User: The target is Peptidase M15A C-terminal domain-containing protein.

Target sequence: MAMLTKHFNRSEFACKCGCGFDTVDYLLLLVLEDLRDVFGAIIINSGYRCKLYNRAIGGGMFSQHKKGRAADVVVNVTPAQAIQDYLKEKYPDRFGIGCYDGFTHIDVRNRKARW

Starting nanobody, numbered sequentially along the chain: QVQLVETGGGLVQPGGSLRLSCTASGFTFSDSTLNWVRQAPGKGLEWLSGITRKGSFPYYADSVKGRFTISRDNAKNTLYLQMNSLQPDDTAVYFCAKPDDAKKGRGSGVLGFAYWGQGTQVTVSS

Predicted complex (target, then binder):
Amino acid sequence: MAMLTKHFNRSEFACKCGCGFDTVDYLLLLVLEDLRDVFGAIIINSGYRCKLYNRAIGGGMFSQHKKGRAADVVVNVTPAQAIQDYLKEKYPDRFGIGCYDGFTHIDVRNRKARW
Amino acid sequence: QVQLVETGGGLVQPGGSLRLSCTASGFTFSDSTLNWVRQAPGKGLEWLSGITRKGSFPYYADSVKGRFTISRDNAKNTLYLQMNSLQPDDTAVYFCAKPDDAKKGRGSGVLGFAYWGQGTQVTVSS
């Protein structure tokens, strides 16, 4: 159970299908540590997704989750919109940041995307 | 041992203003996000606003955005809610609440808040 950073270990990013893959990009971890320092404890609802699992749950062919560069996050009792607003303010021209009912998506893609 | 105590409620006319305070003890105040929640007569709990640990990022429910301002003074262990342009449907008991900061996952308790104050009554009536 090795910690990758101060607050996150690799197992939090493991594919939910149980395949054993748990790839996670270090820049994503730095973004998540910033969120942790600002908002408190973060739940990683979804991290890495292997090809089969991503397809099974309806994920896109080019999903950043398939590269370990994305996380779907929840901060308890903090609205998903507040997390997105913070990330948009901090990274106005970078990253994919999406707001869903009950979670926020963040990925460290090289171009801006919002939804 | 965690204690949250709200003050500043009262009777105000429509269009008026009130400032609520929540004094905290029994935990490291600066380690917690803090929140305001209200309960109108005969209605459920409505989350209104939260603020980050350092106070750098306030956030609001759509129902109060633009009228209410949350803030905190970590030196005084106090959370504030400035309420402007009050209307009769703002009449409620107002609570401050916080999650259990030791928990990494989903919170326990009502709305995910482990700790609540006793509440303070705000009544908006002509």

Model: All structures and outcomes here are computed predictions, with no binding measurements behind them.

User: Should the design with binder change F57V be considered a downgrade from the start?

Model: Yes, a predicted downgrade. In CDR2, F57 rests against target F39, D85 and Y86, whereas the valine design has no reliable pose. Valine is probably too short to cover that patch. The starting design remains the current lead.

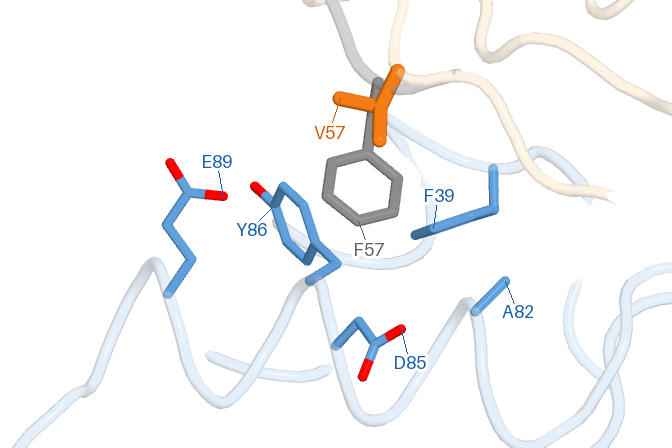
F57V, with the old side chain gray, the new one orange, and target F39, A82, D85, Y86 and E89 blue. The close-ups each come from a single predicted structure, whose polar contacts are dashed; the text follows the consensus of the predictions, so the two can differ.

User: What does G105V do to binding?

Model: Positive, with a large predicted gain. Glycine and valine both only graze target I43 and N76, so local contacts don't explain it. Elsewhere, binder R53 gains a backbone hydrogen bond with target V38, and binder P99 and K104 settle against target V77 and E12, respectively. Replacing flexible glycine may steady CDR3. This design becomes the current lead.

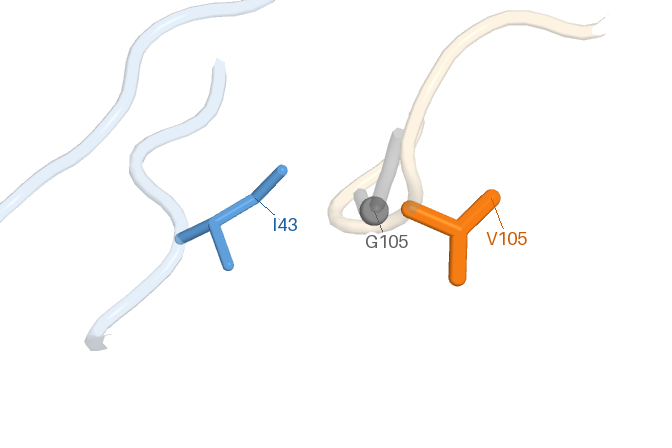
G105V beside target I43.

User: Does R53I+R106Q improve affinity?

Model: No, predicted affinity drops sharply. Binder R53 hydrogen-bonds to the backbone of target R36, D37 and V38, and binder R106 lies against target V74. With both replaced, no dependable pose emerges. Isoleucine's inability to form side-chain hydrogen bonds may matter, but the two changes cannot be separated.

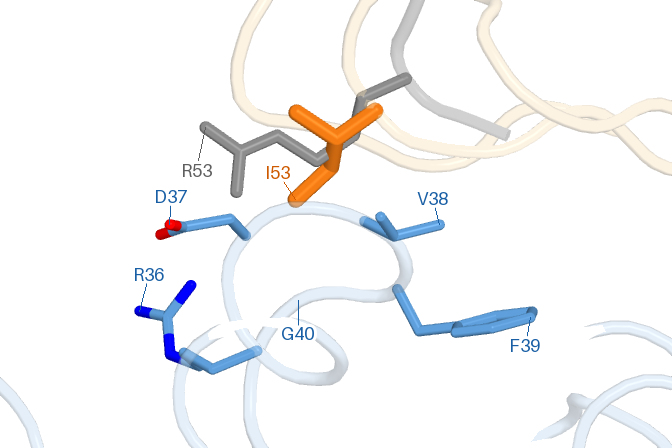
R53I with target R36 through G40.

User: Is D101F a downgrade from the current lead?

Model: No, essentially a lateral move in the prediction. This CDR3 position keeps its backbone hydrogen bond with target A41, and the ring adds contact with target V38, F39 and G40. Binder R53 gains a salt bridge to target D37, but binder R53 and Y59 lose hydrogen bonds, perhaps cancelling the gains. The change is not kept.

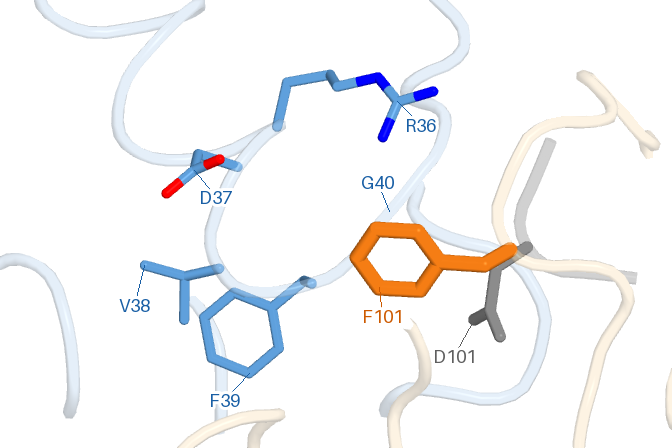
D101F with target R36 through G40.

User: What is the effect of K103L on binding?

Model: Neutral, as modelled. In CDR3, K103 only brushes target A41, while leucine hydrogen-bonds to target N76 through its backbone. Neither side chain seems to contribute much, and K103 stays.

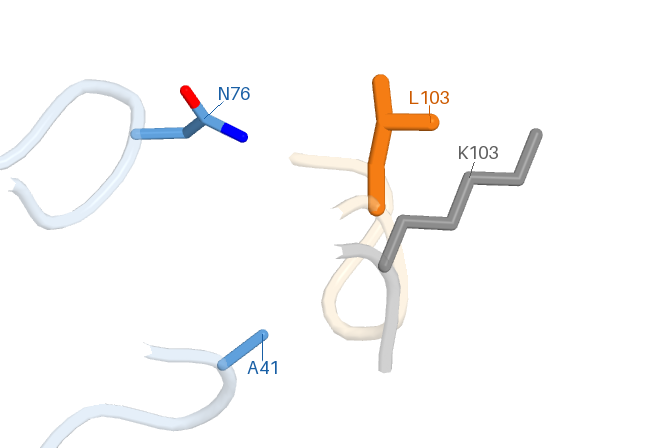
K103L with target A41 and N76.

User: Does T52L raise affinity?

Model: No, computed affinity falls steeply. T52 in CDR2 nestles against target V38 and F39, and the leucine design cannot be placed with confidence. Although that patch is hydrophobic, it probably lacks room for a longer side chain.

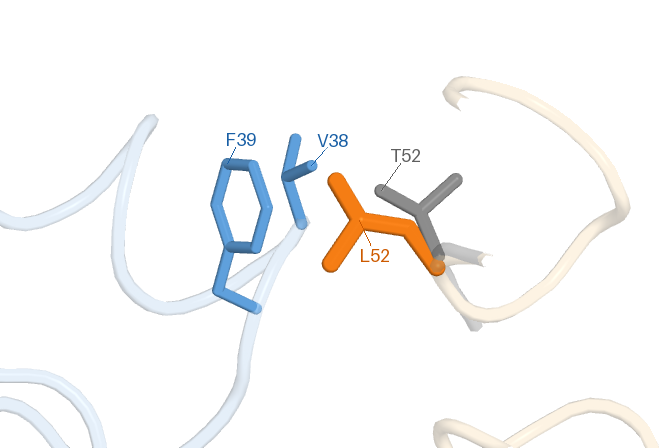
T52L laid onto the earlier design's pose, with target V38 and F39.

User: Should G107S count as a downgrade?

Model: No, it is predicted to be a sideways step. Serine preserves this CDR3 position's backbone hydrogen bond to target N76 and adds one from its side chain. That bond may do little more than replace one to water. The current lead keeps G107.

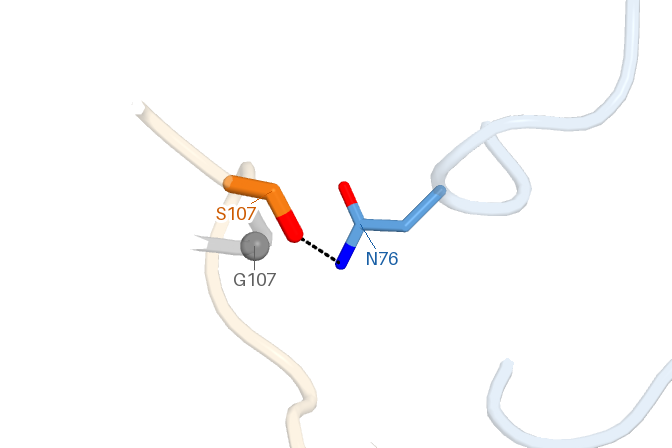
G107S beside target N76.

User: How does K104N affect binding?

Model: Negatively, by prediction. K104 in CDR3 forms a salt bridge with target E12 and a hydrogen bond to the backbone of target H7. Asparagine keeps the latter and hydrogen-bonds to target E12, R36 and I42, but these neutral contacts apparently cannot replace the charge pair. Binder P99 also leaves target V77.

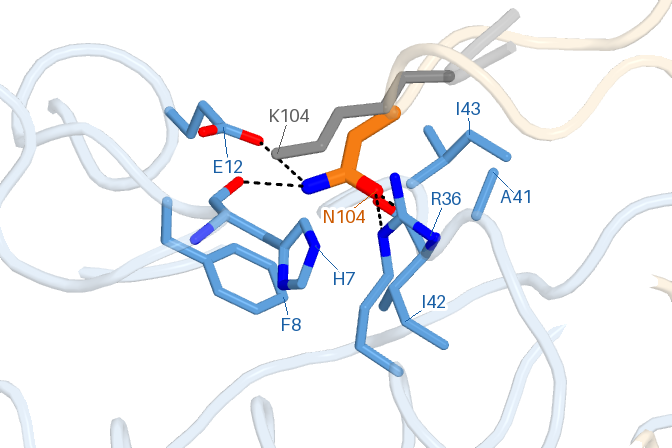
K104N with target H7, E12, R36, I42 and neighbors.

User: Does P99Y+K103L improve affinity?

Model: No, modelled affinity drops a long way. The pose shifts: binder position 99 in CDR3 trades target V77 for G40, and binder L103 makes a backbone hydrogen bond to target R36. Binder T33 and T52 both lose target F39. Since K103L alone is neutral, suspicion falls on replacing the compact, rigid proline, or on the combination.

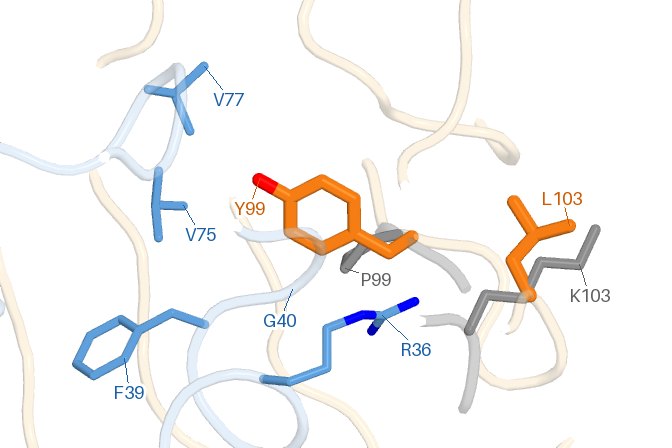
P99Y+K103L, the old binder laid onto the new pose, with target R36, F39, G40, V75 and V77.

User: Is F57Y+F113Q a step down from the current lead?

Model: No, the prediction puts them about level. In the current lead, F57 touches target D85, Y86 and E89. In a shifted pose, tyrosine meets target V38 and Y86 and hydrogen-bonds to target E89. Binder position 113 swaps contact with target V77 for a backbone hydrogen bond to target N76, while binder N35 and W47 take up target V77. Gains may balance losses, and neither change is kept.

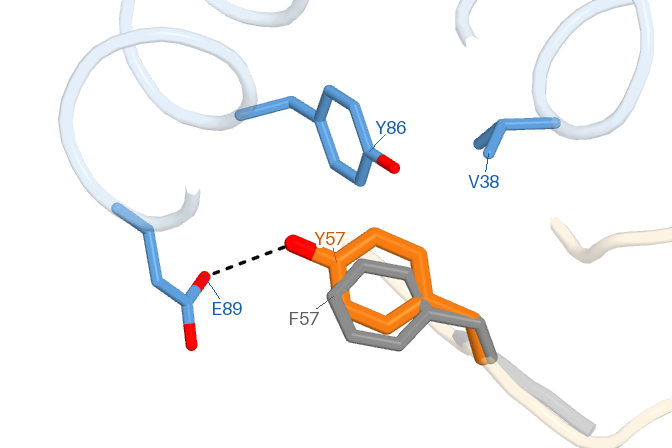
F57Y, the old binder laid onto the new pose, with target V38, Y86 and E89.

User: What is the effect of N35E+F57L on binding?

Model: Strongly negative in the prediction, which finds no convincing pose. N35 in CDR1 sits at the edge of target V77, so glutamate may bring charge to a hydrophobic spot, while leucine removes the ring lying against target Y86. Either or both could be responsible.

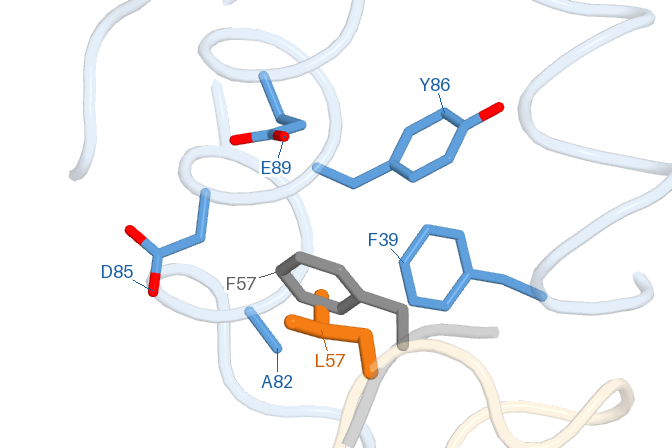
F57L with target F39, A82, D85, Y86 and E89.

User: Does F113Y strengthen binding?

Model: No, expected affinity drops. Both rings at this CDR3 position lean on target V77, so the contacts don't explain the loss. The added hydroxyl may be poorly suited to nonpolar surroundings.

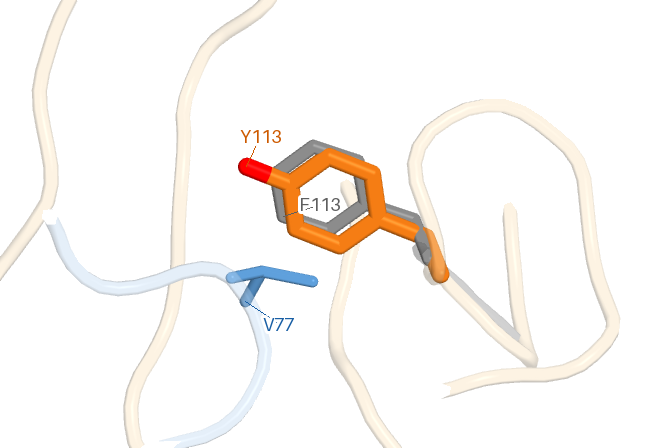
F113Y beside target V77.

User: Should N35F+F113Y be considered a downgrade?

Model: Yes, a large predicted downgrade. Binder F35 presses on target V77, which asparagine only skimmed, but binder Y113 now hardly reaches it. Binder R53 also loses its backbone bond with target V38. The pair fares worse than F113Y alone, suggesting that the two rings crowd each other.

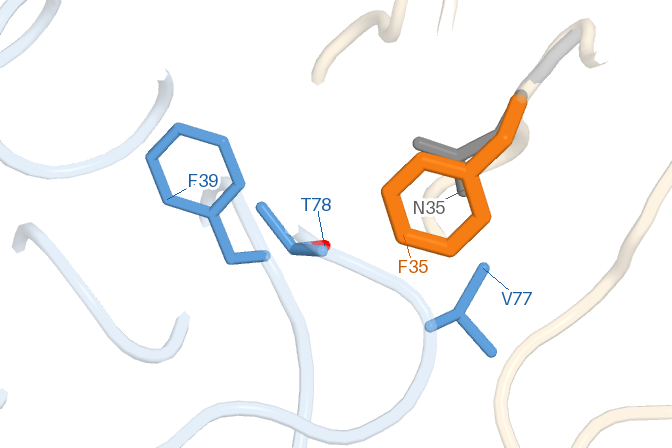
N35F, the old binder laid onto the new pose, with target F39, V77 and T78.

User: What is the effect of F57R?

Model: Negative, with a heavy predicted loss. Phenylalanine's contacts with target D85, Y86 and E89 give way to an uncertain pose. Arginine could in principle pair with those acidic residues, but the site seems to prefer a neutral ring.

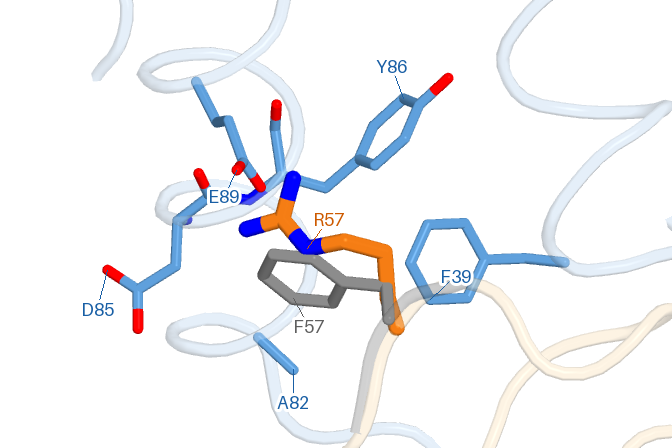
F57R laid onto the earlier design's pose, with target F39, A82, D85, Y86 and E89.

User: Does F57W improve affinity?

Model: No, predicted affinity is far lower. Tryptophan touches target D85, Y86 and E89 just as phenylalanine does, so the contacts offer no explanation. The larger ring may fit less well.

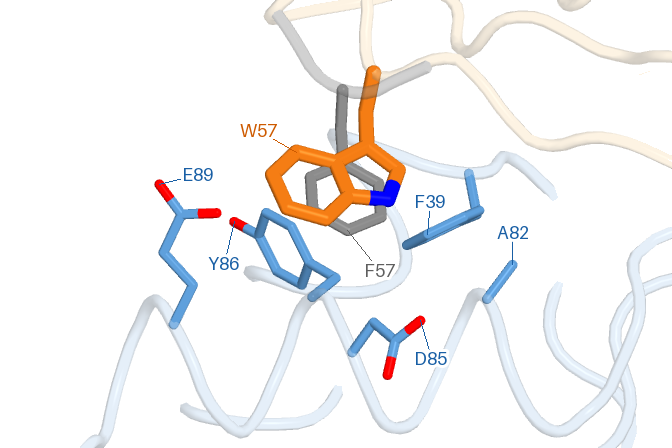
F57W with target F39, A82, D85, Y86 and E89.

User: Is A102D a downgrade?

Model: No, a predicted upgrade. A102 in CDR3 scarcely reaches target A41, whereas aspartate forms a salt bridge with target R36. That charge pair plausibly drives the gain, and binder K104 and R106 also pick up target I42 and I43, respectively. A102D joins G105V in the current lead.

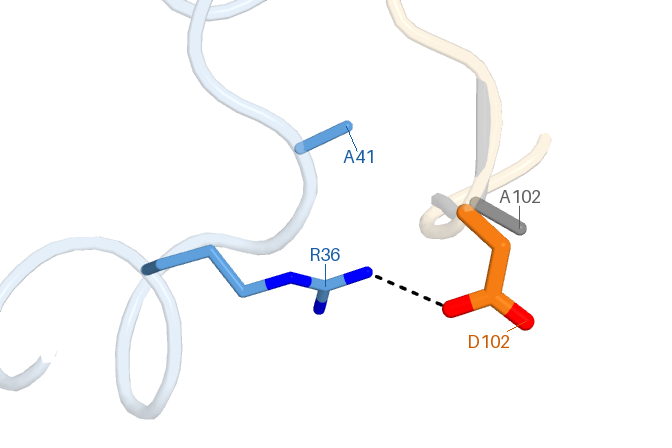
A102D with target R36 and A41.

User: What is the effect of T33N+D101F on binding?

Model: Neutral, as computed. T33 in CDR1 rests on target F39, while asparagine hydrogen-bonds to the backbone of target V38 and F39. Binder F101 again covers target V38 through G40. Binder R53 loses its packing and backbone bond with target V38, which may offset these additions. The pair is not carried forward.

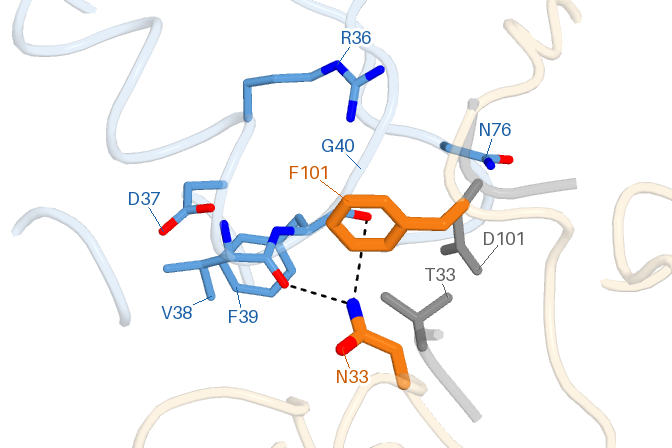
T33N+D101F with target R36 through G40 and N76.

User: Does T33N+G55D improve affinity?

Model: Yes, predicted affinity improves. Binder N33 hydrogen-bonds to the backbone of target V38 and F39 while keeping threonine's contact with target F39. In CDR2, G55 has no steady partner, but aspartate hydrogen-bonds to target Y86. These bonds may outweigh those lost by binder R53 and Y59, though neither change is tested alone. Both enter the current lead.

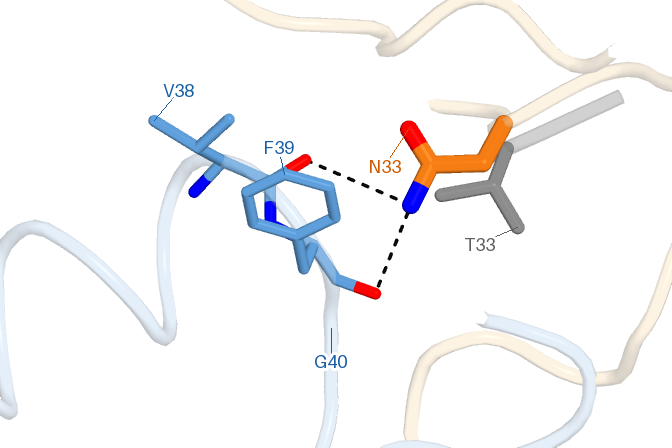
T33N with target V38, F39 and G40.

User: Which design is best overall?

Model: T33N+G55D+A102D+G105V, which is predicted to bind far better than the start and has a confidently modelled interface.

Its sequence: QVQLVETGGGLVQPGGSLRLSCTASGFTFSDSNLNWVRQAPGKGLEWLSGITRKDSFPYYADSVKGRFTISRDNAKNTLYLQMNSLQPDDTAVYFCAKPDDDKKVRGSGVLGFAYWGQGTQVTVSS

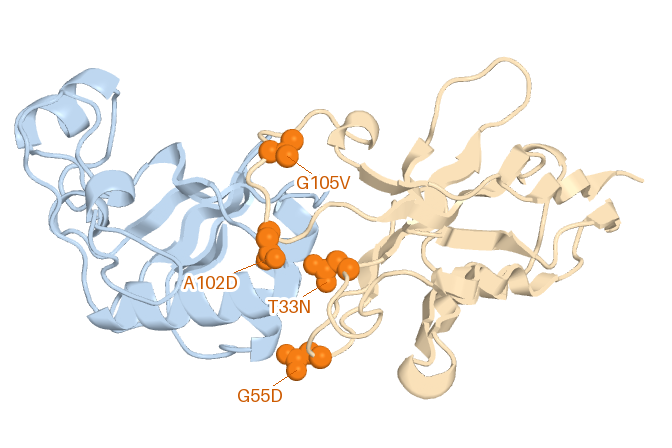
The whole final complex, target pale blue and binder pale orange, with side chains that differ from the start as orange spheres.

User: What does this target want from a binder?

Model: The predictions favor closely fitted packing: a small T52 against target V38 and F39, F57 against target D85 and Y86, and P99 and F113 on target V77. Binder W47 and Y59, never varied, cover target P79. Around this core, they favor complementary charges, with binder D102 facing target R36 and binder K104 facing target E12. They also favor valine over glycine at binder position 105 and, as a pair, the hydrogen-bonding binder residues N33 and D55.

On the binder, they disfavor leucine at 52, asparagine at 104, tyrosine at 113, and valine, arginine or tryptophan at 57, where tyrosine is tolerated alongside F113Q. Changes at 35, 53, 99 and 106 look risky, though they appear only in pairs. Extra contacts alone, as with D101F or G107S, need not bring a predicted gain.